# Substitutions in a minibinder against a DUF4365 protein

The target is a DUF4365 domain-containing protein from Alphaproteobacteria.

Target sequence: MGRGGAGALQVVSITIQHTQECLCSAHIQALAGVAGVNLALGHCHDYGVDGQFDPVVIRGRRRITSGFPLQFQAKATTRWSMDEGHVVYDLEAKTFDDMVTRTDDECTLLLVLLCLPKEQGDWHATASHSTVLKNCCYWHVLRGEPCGGDTTKRIRIPEGQVLTPQSLLELMEAEKLRRMQSWR

Starting binder sequence: METPYIVIRLDILRAIFGDIDNLEERLIAEFDDPPFGIDGGYKLVRVVTNEDTGTLEIYVRER

The two are predicted to dock like this:
Amino acid sequence: MGRGGAGALQVVSITIQHTQECLCSAHIQALAGVAGVNLALGHCHDYGVDGQFDPVVIRGRRRITSGFPLQFQAKATTRWSMDEGHVVYDLEAKTFDDMVTRTDDECTLLLVLLCLPKEQGDWHATASHSTVLKNCCYWHVLRGEPCGGDTTKRIRIPEGQVLTPQSLLELMEAEKLRRMQSWR
Amino acid sequence: METPYIVIRLDILRAIFGDIDNLEERLIAEFDDPPFGIDGGYKLVRVVTNEDTGTLEIYVRER
Repeated sequence: MGRGGAGALQVVSITIQHTQECLCSAHIQALAGVAGVNLALGHCHDYGVDGQFDPVVIRGRRRITSGFPLQFQAKATTRWSMDEGHVVYDLEAKTFDDMVTRTDDECTLLLVLLCLPKEQGDWHATASHSTVLKNCCYWHVLRGEPCGGDTTKRIRIPEGQVLTPQSLLELMEAEKLRRMQSWR
Repeated sequence: METPYIVIRLDILRAIFGDIDNLEERLIAEFDDPPFGIDGGYKLVRVVTNEDTGTLEIYVRER
């Protein structure tokens, strides 16, 4: 009998948290691709920025990247709830403080929150005719005073703030307008 | 005939701008040469708030 006790080999797997992060990245990549915008993940050296969306415009006969990106911090969670038309989530206080202290001279920094089903078995489904990444990302721009020293900050995101290819394009156009207005 | 170049939800504008008071007037008045589309080939001619749909409608003309 080749079965062993404590000495048996096991396949090592990534953490559940890492799986959630991978799923969040997949949601964001699909959204950016469908919206037709460039996505840069993990290229930012600024603390608290996980990536950015870069608009693509046609200049003459070639496509170029616009100079007005939309930056984001991405979170994935199973610990969220719906209350009176809002997604309720306890964000790490340090992350909240970093996000609310950005100035109007900086790129807008979105929170992108993937709200996963509670059970891991519900996160993804593959069939021959479709692949489903369950639930959706919500977007939010955090405003307010730093909470300074708390462990978490409870935030409320209106349920209508679903990140879709269309809302992403609208967010990016609004950011372009904001930057052009203030840049002058 | 003018058509909207883009329609943006007001909640998106509030989130990005923080304050959208007089945004229609601010956008038109502040851009000497706003580049919408290809190589700045369009000029912002009218910005209209649609209260029924909760959106801002942006109209352009080729320059």

All structures and binding outcomes here are computed predictions, not measurements.

## F17→G and D33→S

What happens when the binder takes F17→G in its first helix and D33→S in a loop?

The design underperforms in silico, so the starting sequence remains the baseline. Binder F17 rests against target L177 and R178, whereas glycine only grazes R143 and R178. Binder position 33 gives up just a faint contact with target R184, so the missing aromatic ring is the likelier cause.

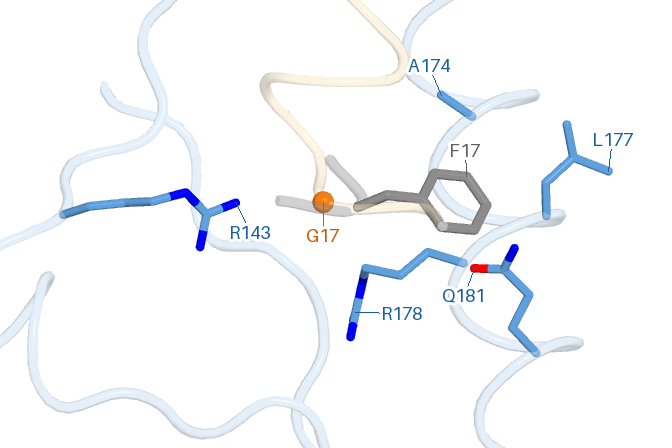
F17→G, with the old side chain in gray, the new residue in orange, and target R143, A174, L177, R178 and Q181 in blue. Here and below, any dashes link polar atoms that lie close in one sampled model; the discussion ignores those that don't recur across predictions.

## R26→M and D32→Q

How does the binder fare with R26→M in its second helix and D32→Q in a loop?

Predicted binding is about the same, and neither substitution is kept. M26 settles against target Q181, which the arginine only brushed, but binder E30 loses its contact with that residue, perhaps an even trade. Position 32 has no lasting contact in either form.

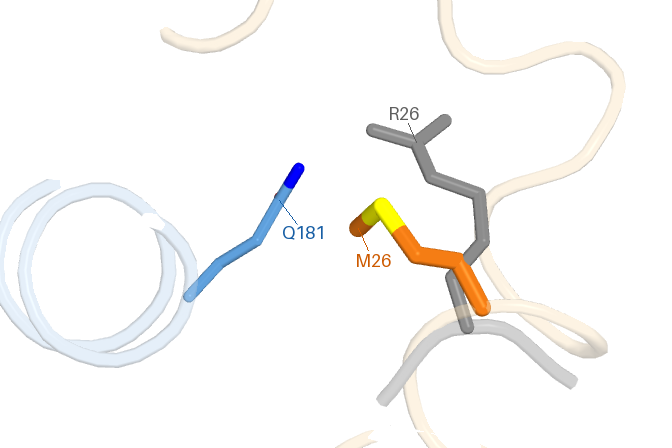
R26→M beside target Q181.

## P35→S and I58→R

What follows from P35→S in a binder loop and I58→R in its third strand?

This is a far poorer predicted binder, and the baseline stands. Binder I58 lightly touches target L177. The arginine lies against L177 and forms a salt bridge with target E173, but also approaches the positive K176. Binder S35 loses proline's faint contact with target M180, and the binder shifts position. Repulsion or the loss of a rigid proline may outweigh the new bridge.

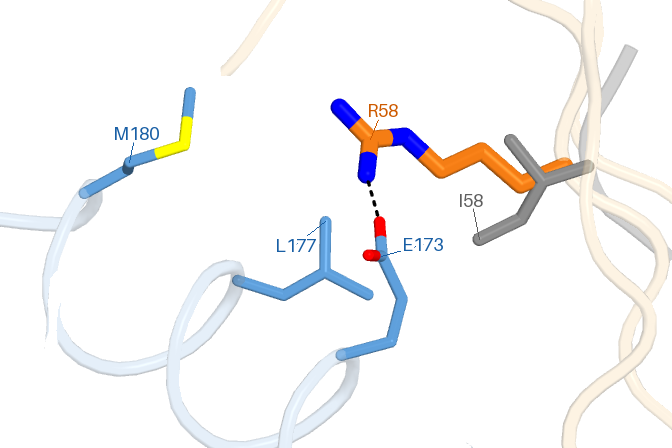
Binder I58→R with target E173, L177 and M180.

## A15→F and I16→V

What is the effect of A15→F and I16→V, neighbors in the binder's first helix?

The pair is predicted to impair binding greatly and is dropped. F15 keeps alanine's contacts with target W139 and V141 and adds H140 and Q161. V16 still meets target A174 and R178 but loses isoleucine's reach to T108 and L171. Both retain their backbone hydrogen bonds to target R143. Valine may underfill a hydrophobic site, or phenylalanine may crowd its surroundings.

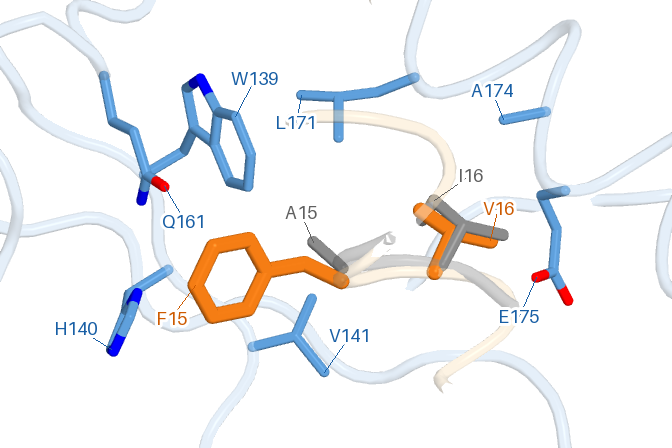
A15→F and I16→V among target W139, H140, V141, Q161, L171, A174 and E175.

## F31→W and D32→E

Does predicted binding change with F31→W in the binder's second helix and D32→E in the following loop?

Hardly: the substitutions are predicted to be harmless, but are not adopted. Binder F31 lies against target L177, M180 and Q181, and tryptophan holds none of these contacts. Position 32 stays uninvolved. Binder F36 now meets target M180, which may compensate.

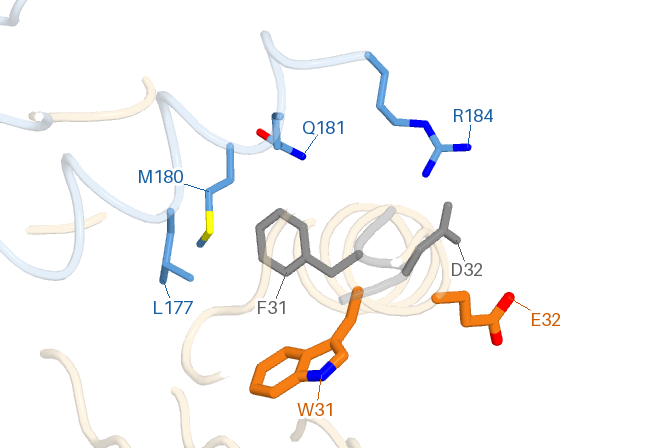
F31→W and D32→E near target L177, M180, Q181 and R184.

## I16→K and P34→M

How does a design with I16→K in the first helix and P34→M in a loop compare with the baseline?

It underperforms by a wide margin in silico and is set aside. Its placement on the target is too uncertain to assign new contacts. In the baseline, binder P34 has no stable contact, while I16 nestles among target T108, L171, A174 and R178. Burying a positive charge in that partly hydrophobic site, beside an arginine, is the plausible problem.

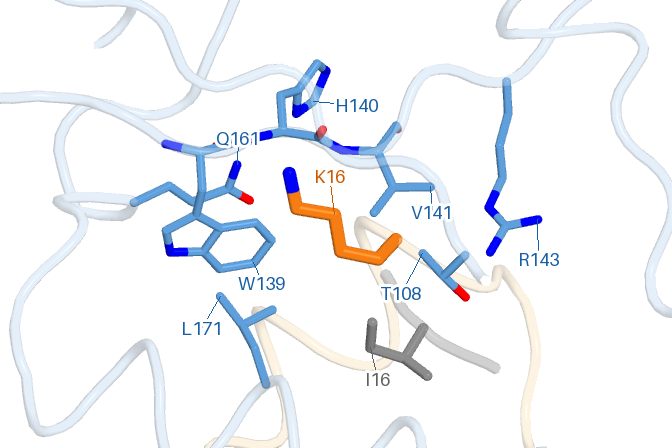
I16→K, overlaid on the baseline's pose, with target T108, W139, V141, R143 and L171 among the residues drawn.

## F36→K and I38→T

What do the binder loop substitutions F36→K and I38→T do?

They are predicted to be roughly neutral, leaving the baseline in place. K36 loses phenylalanine's light contacts with target E173 and L177. T38 leans on target W183, whereas isoleucine skimmed target I58 and R59. Binder P35 also reaches W183, and the backbone of binder D33 hydrogen-bonds to target R184. The loop seems able to exchange one set of contacts for another.

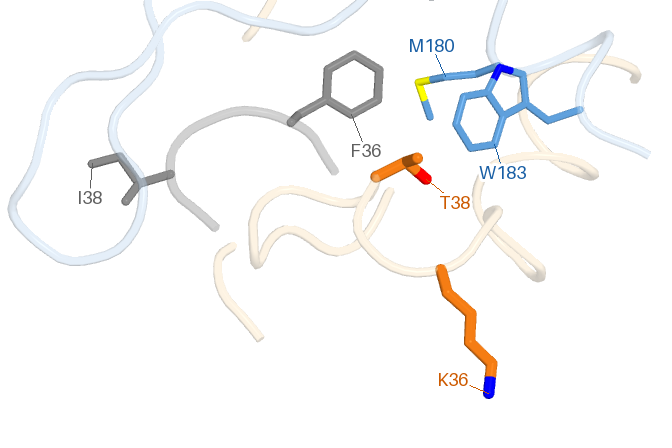
F36→K and I38→T near target M180 and W183, with the old binder overlaid on the new pose.

## E30→R and P34→F

What comes of combining E30→R in the binder's second helix with P34→F in a loop?

The design outperforms the baseline in silico, and both substitutions are carried forward. Binder E30 simply rests against target Q181. Arginine keeps that contact and hydrogen-bonds to the backbone of target M180 and Q181, despite lying near the positive R184. Unlike glutamate, it can donate hydrogen bonds to backbone carbonyls. F34 adds a hydrophobic contact with target M180 where proline had none. Either substitution, or both, could account for the gain.

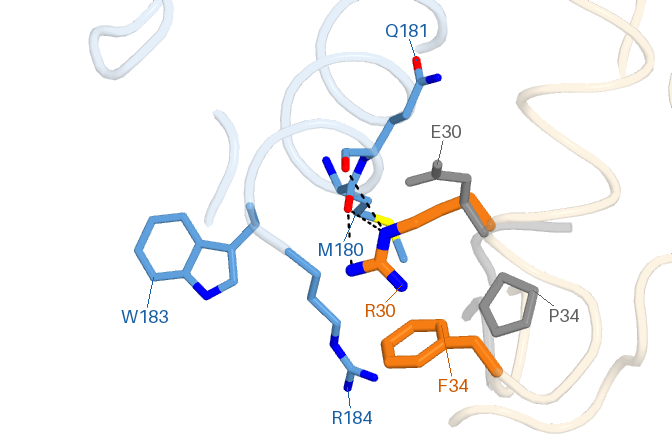
E30→R and P34→F with target M180, Q181, W183 and R184.

## A15→V and F31→D

How does the binder respond to A15→V in its first helix and F31→D in its second?

It is expected to be a weaker binder, so neither is retained. V15 has the same partners as alanine, target W139, V141 and R143. D31 loses phenylalanine's contact with target M180, and binder R30 loses its hydrogen bond to the backbone of target Q181. This points tentatively to aspartate, a poor match for a nonpolar methionine.

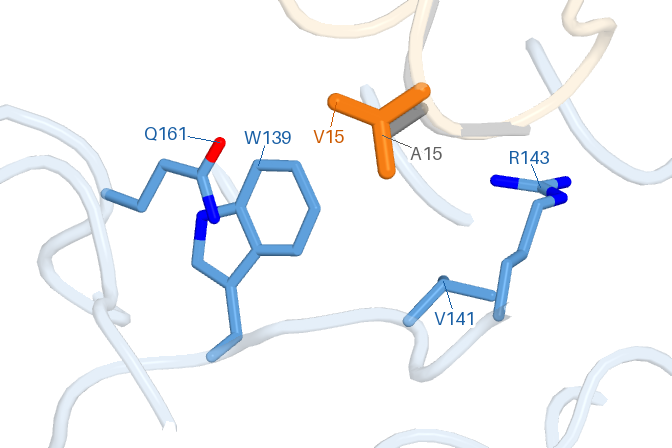
A15→V beside target W139, V141, R143 and Q161.

## F17→L and D39→Q

What is predicted for F17→L in the binder's first helix together with D39→Q in a loop?

Binding is predicted to be severely impaired, and the baseline is unchanged. L17 keeps phenylalanine's contact with target R178 but not with L177. Q39 loses aspartate's salt bridge to target R59 and finds no stable partner. Leucine may be too small to span the surface the ring covers, though its effect cannot be separated from the loop substitution.

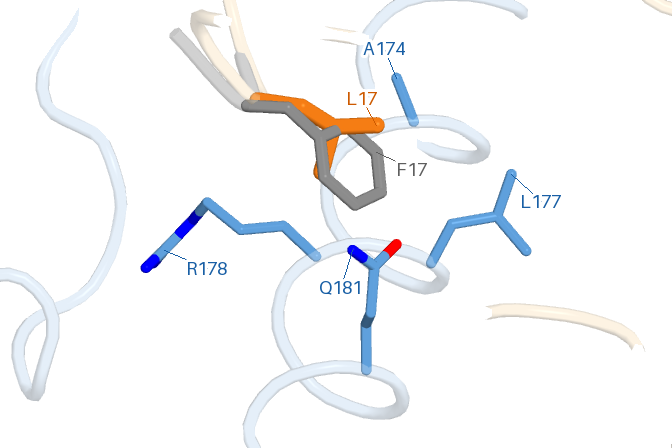
F17→L with target A174, L177, R178 and Q181.

## R9→V and D39→E

Where do R9→V in the binder's first strand and D39→E in a loop leave the design?

It becomes a much poorer predicted binder and is not kept. Binder R9 hydrogen-bonds to the backbone of target G160 and lies along target E170. Valine, short and nonpolar, does neither and retains only the bond from its own backbone to E170. Binder E39 touches target I58 in place of the salt bridge with R59. Either loss could contribute, judging from this design alone.

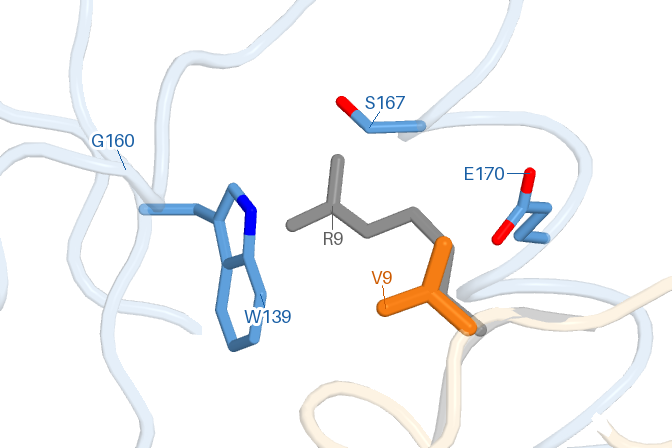
R9→V among target W139, G160, S167 and E170.

## A29→N and D39→E

What if the loop substitution D39→E is paired instead with A29→N in the binder's second helix?

This pair is predicted to improve binding, and it joins E30→R and P34→F in the baseline. The local contacts do not explain why: position 29 has no lasting contact before or after, and E39 trades the salt bridge for glancing contacts with target I58, R59 and G60. Elsewhere, binder I16 gains target E175, and binder R30 is no longer close to target R184, which may help. The bridge thus looks dispensable, making F17→L and R9→V the likelier causes of the preceding setbacks.

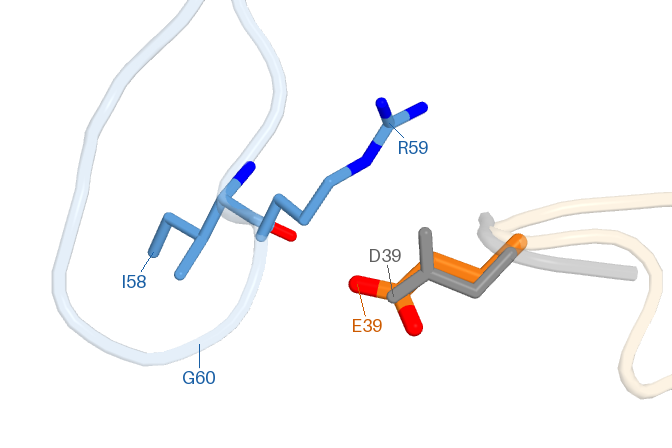
D39→E near target I58, R59 and G60.

## D11→E and F17→H

How do D11→E and F17→H, both in the binder's first helix, affect the design?

Together they are predicted to be very harmful, and both are discarded. H17 preserves the contacts with target L177 and R178 and adds hydrogen bonds to Q181 and the backbone of A174. E11 loses aspartate's slight contacts with target W139 and Q161. Binder R9 and R30 also lose their bonds to the backbone of target G160 and M180, respectively. A polar ring may suit this site less well than phenylalanine, or those indirect losses may dominate.

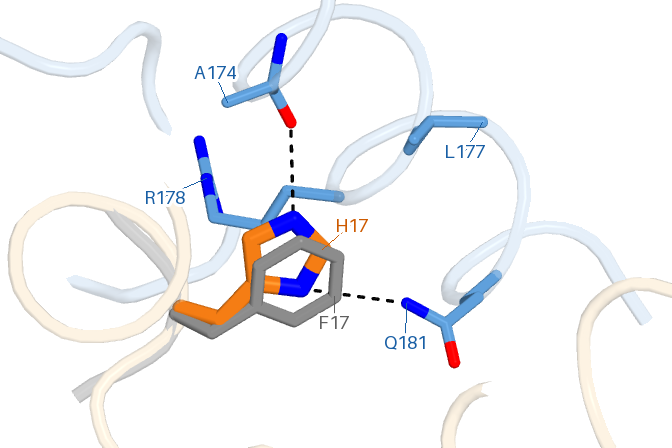
F17→H alongside target A174, L177, R178 and Q181.

## R30→S and E39→R

What results from R30→S in the binder's second helix and E39→R in a loop?

The design underperforms in silico, so the baseline stays. In this baseline, binder R30 hydrogen-bonds to the backbone of target M180, Q181 and W183, while serine touches and bonds to Q181 alone. R39 loses glutamate's light contacts around target R59. Serine's short reach is a plausible cause, and a positive charge near R59 may add to it.

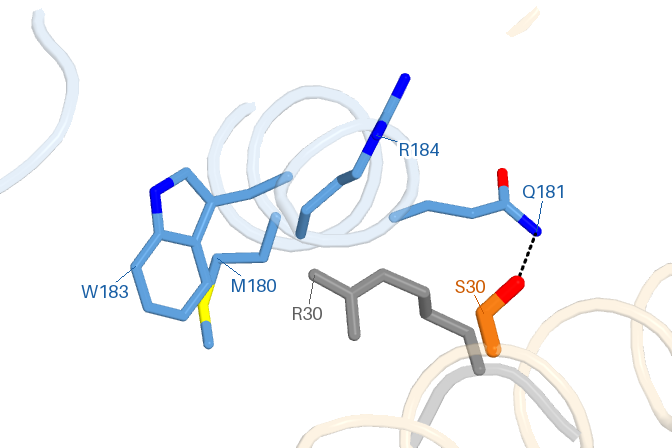
R30→S with target M180, Q181, W183 and R184.

## I12→W and I16→H

What happens with I12→W and I16→H, a turn apart in the binder's first helix?

The result is expected to be a far weaker binder and is not adopted. No reliable bound arrangement emerges, so its contacts are unknown. In the baseline, binder I12 fits among target W139, S167, E170 and L171, and binder I16 shares L171 while reaching T108, A174, E175 and R178. Bulky tryptophan and polar histidine probably fit these adjoining sites poorly, though neither is tested alone.

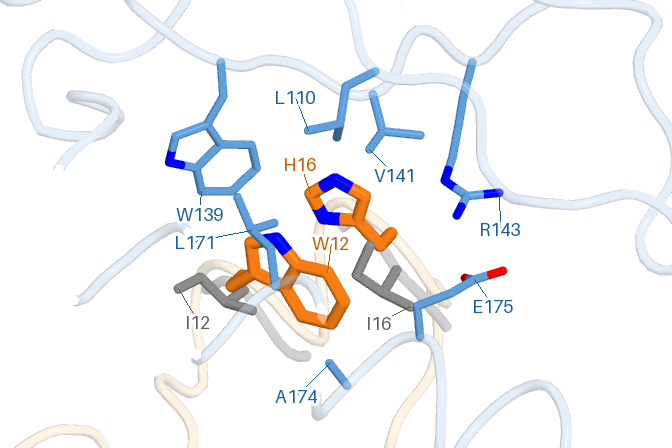
I12→W and I16→H, overlaid on the baseline's pose, with target L110, W139, V141, R143, L171, A174 and E175.

## The final design

The best design carries A29→N, E30→R, P34→F and D39→E. It is a far better predicted binder than the start, and its interface is modelled with confidence.

Final sequence: METPYIVIRLDILRAIFGDIDNLEERLINRFDDFPFGIEGGYKLVRVVTNEDTGTLEIYVRER

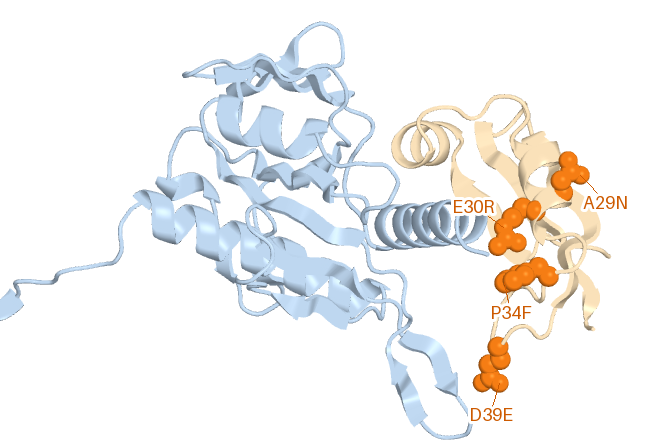
The final complex, with the target in pale blue, the binder in pale orange and the side chains that differ from the start as orange spheres.

## What this target wants from a binder

The predictions favor a hydrophobic face on the binder's first helix: isoleucines at 12 and 16 around target L171, alanine at 15 against target W139 and V141, and phenylalanine at 17 across target L177 and R178. Binder I6, I8 and L13 extend this surface over target E173 and A174, although they are never varied.

They also favor arginines that reach the target's backbone, from binder position 9 to G160 and from position 30 to M180, Q181 and W183. Nonpolar side chains complete the final interface, with binder F31 on target M180 and binder F36 and I58 on target L177. The binder's loop from 32 to 39 appears more adaptable, and a salt bridge to target R59 seems unnecessary.

Because the substitutions come in pairs, advice on any single position is an inference. With that limit, the predictions argue against shrinking binder positions 16 and 17 or making them polar, putting large rings at 12 or 15, shortening the arginines at 9 and 30, and placing aspartate at 31 or arginine at 58.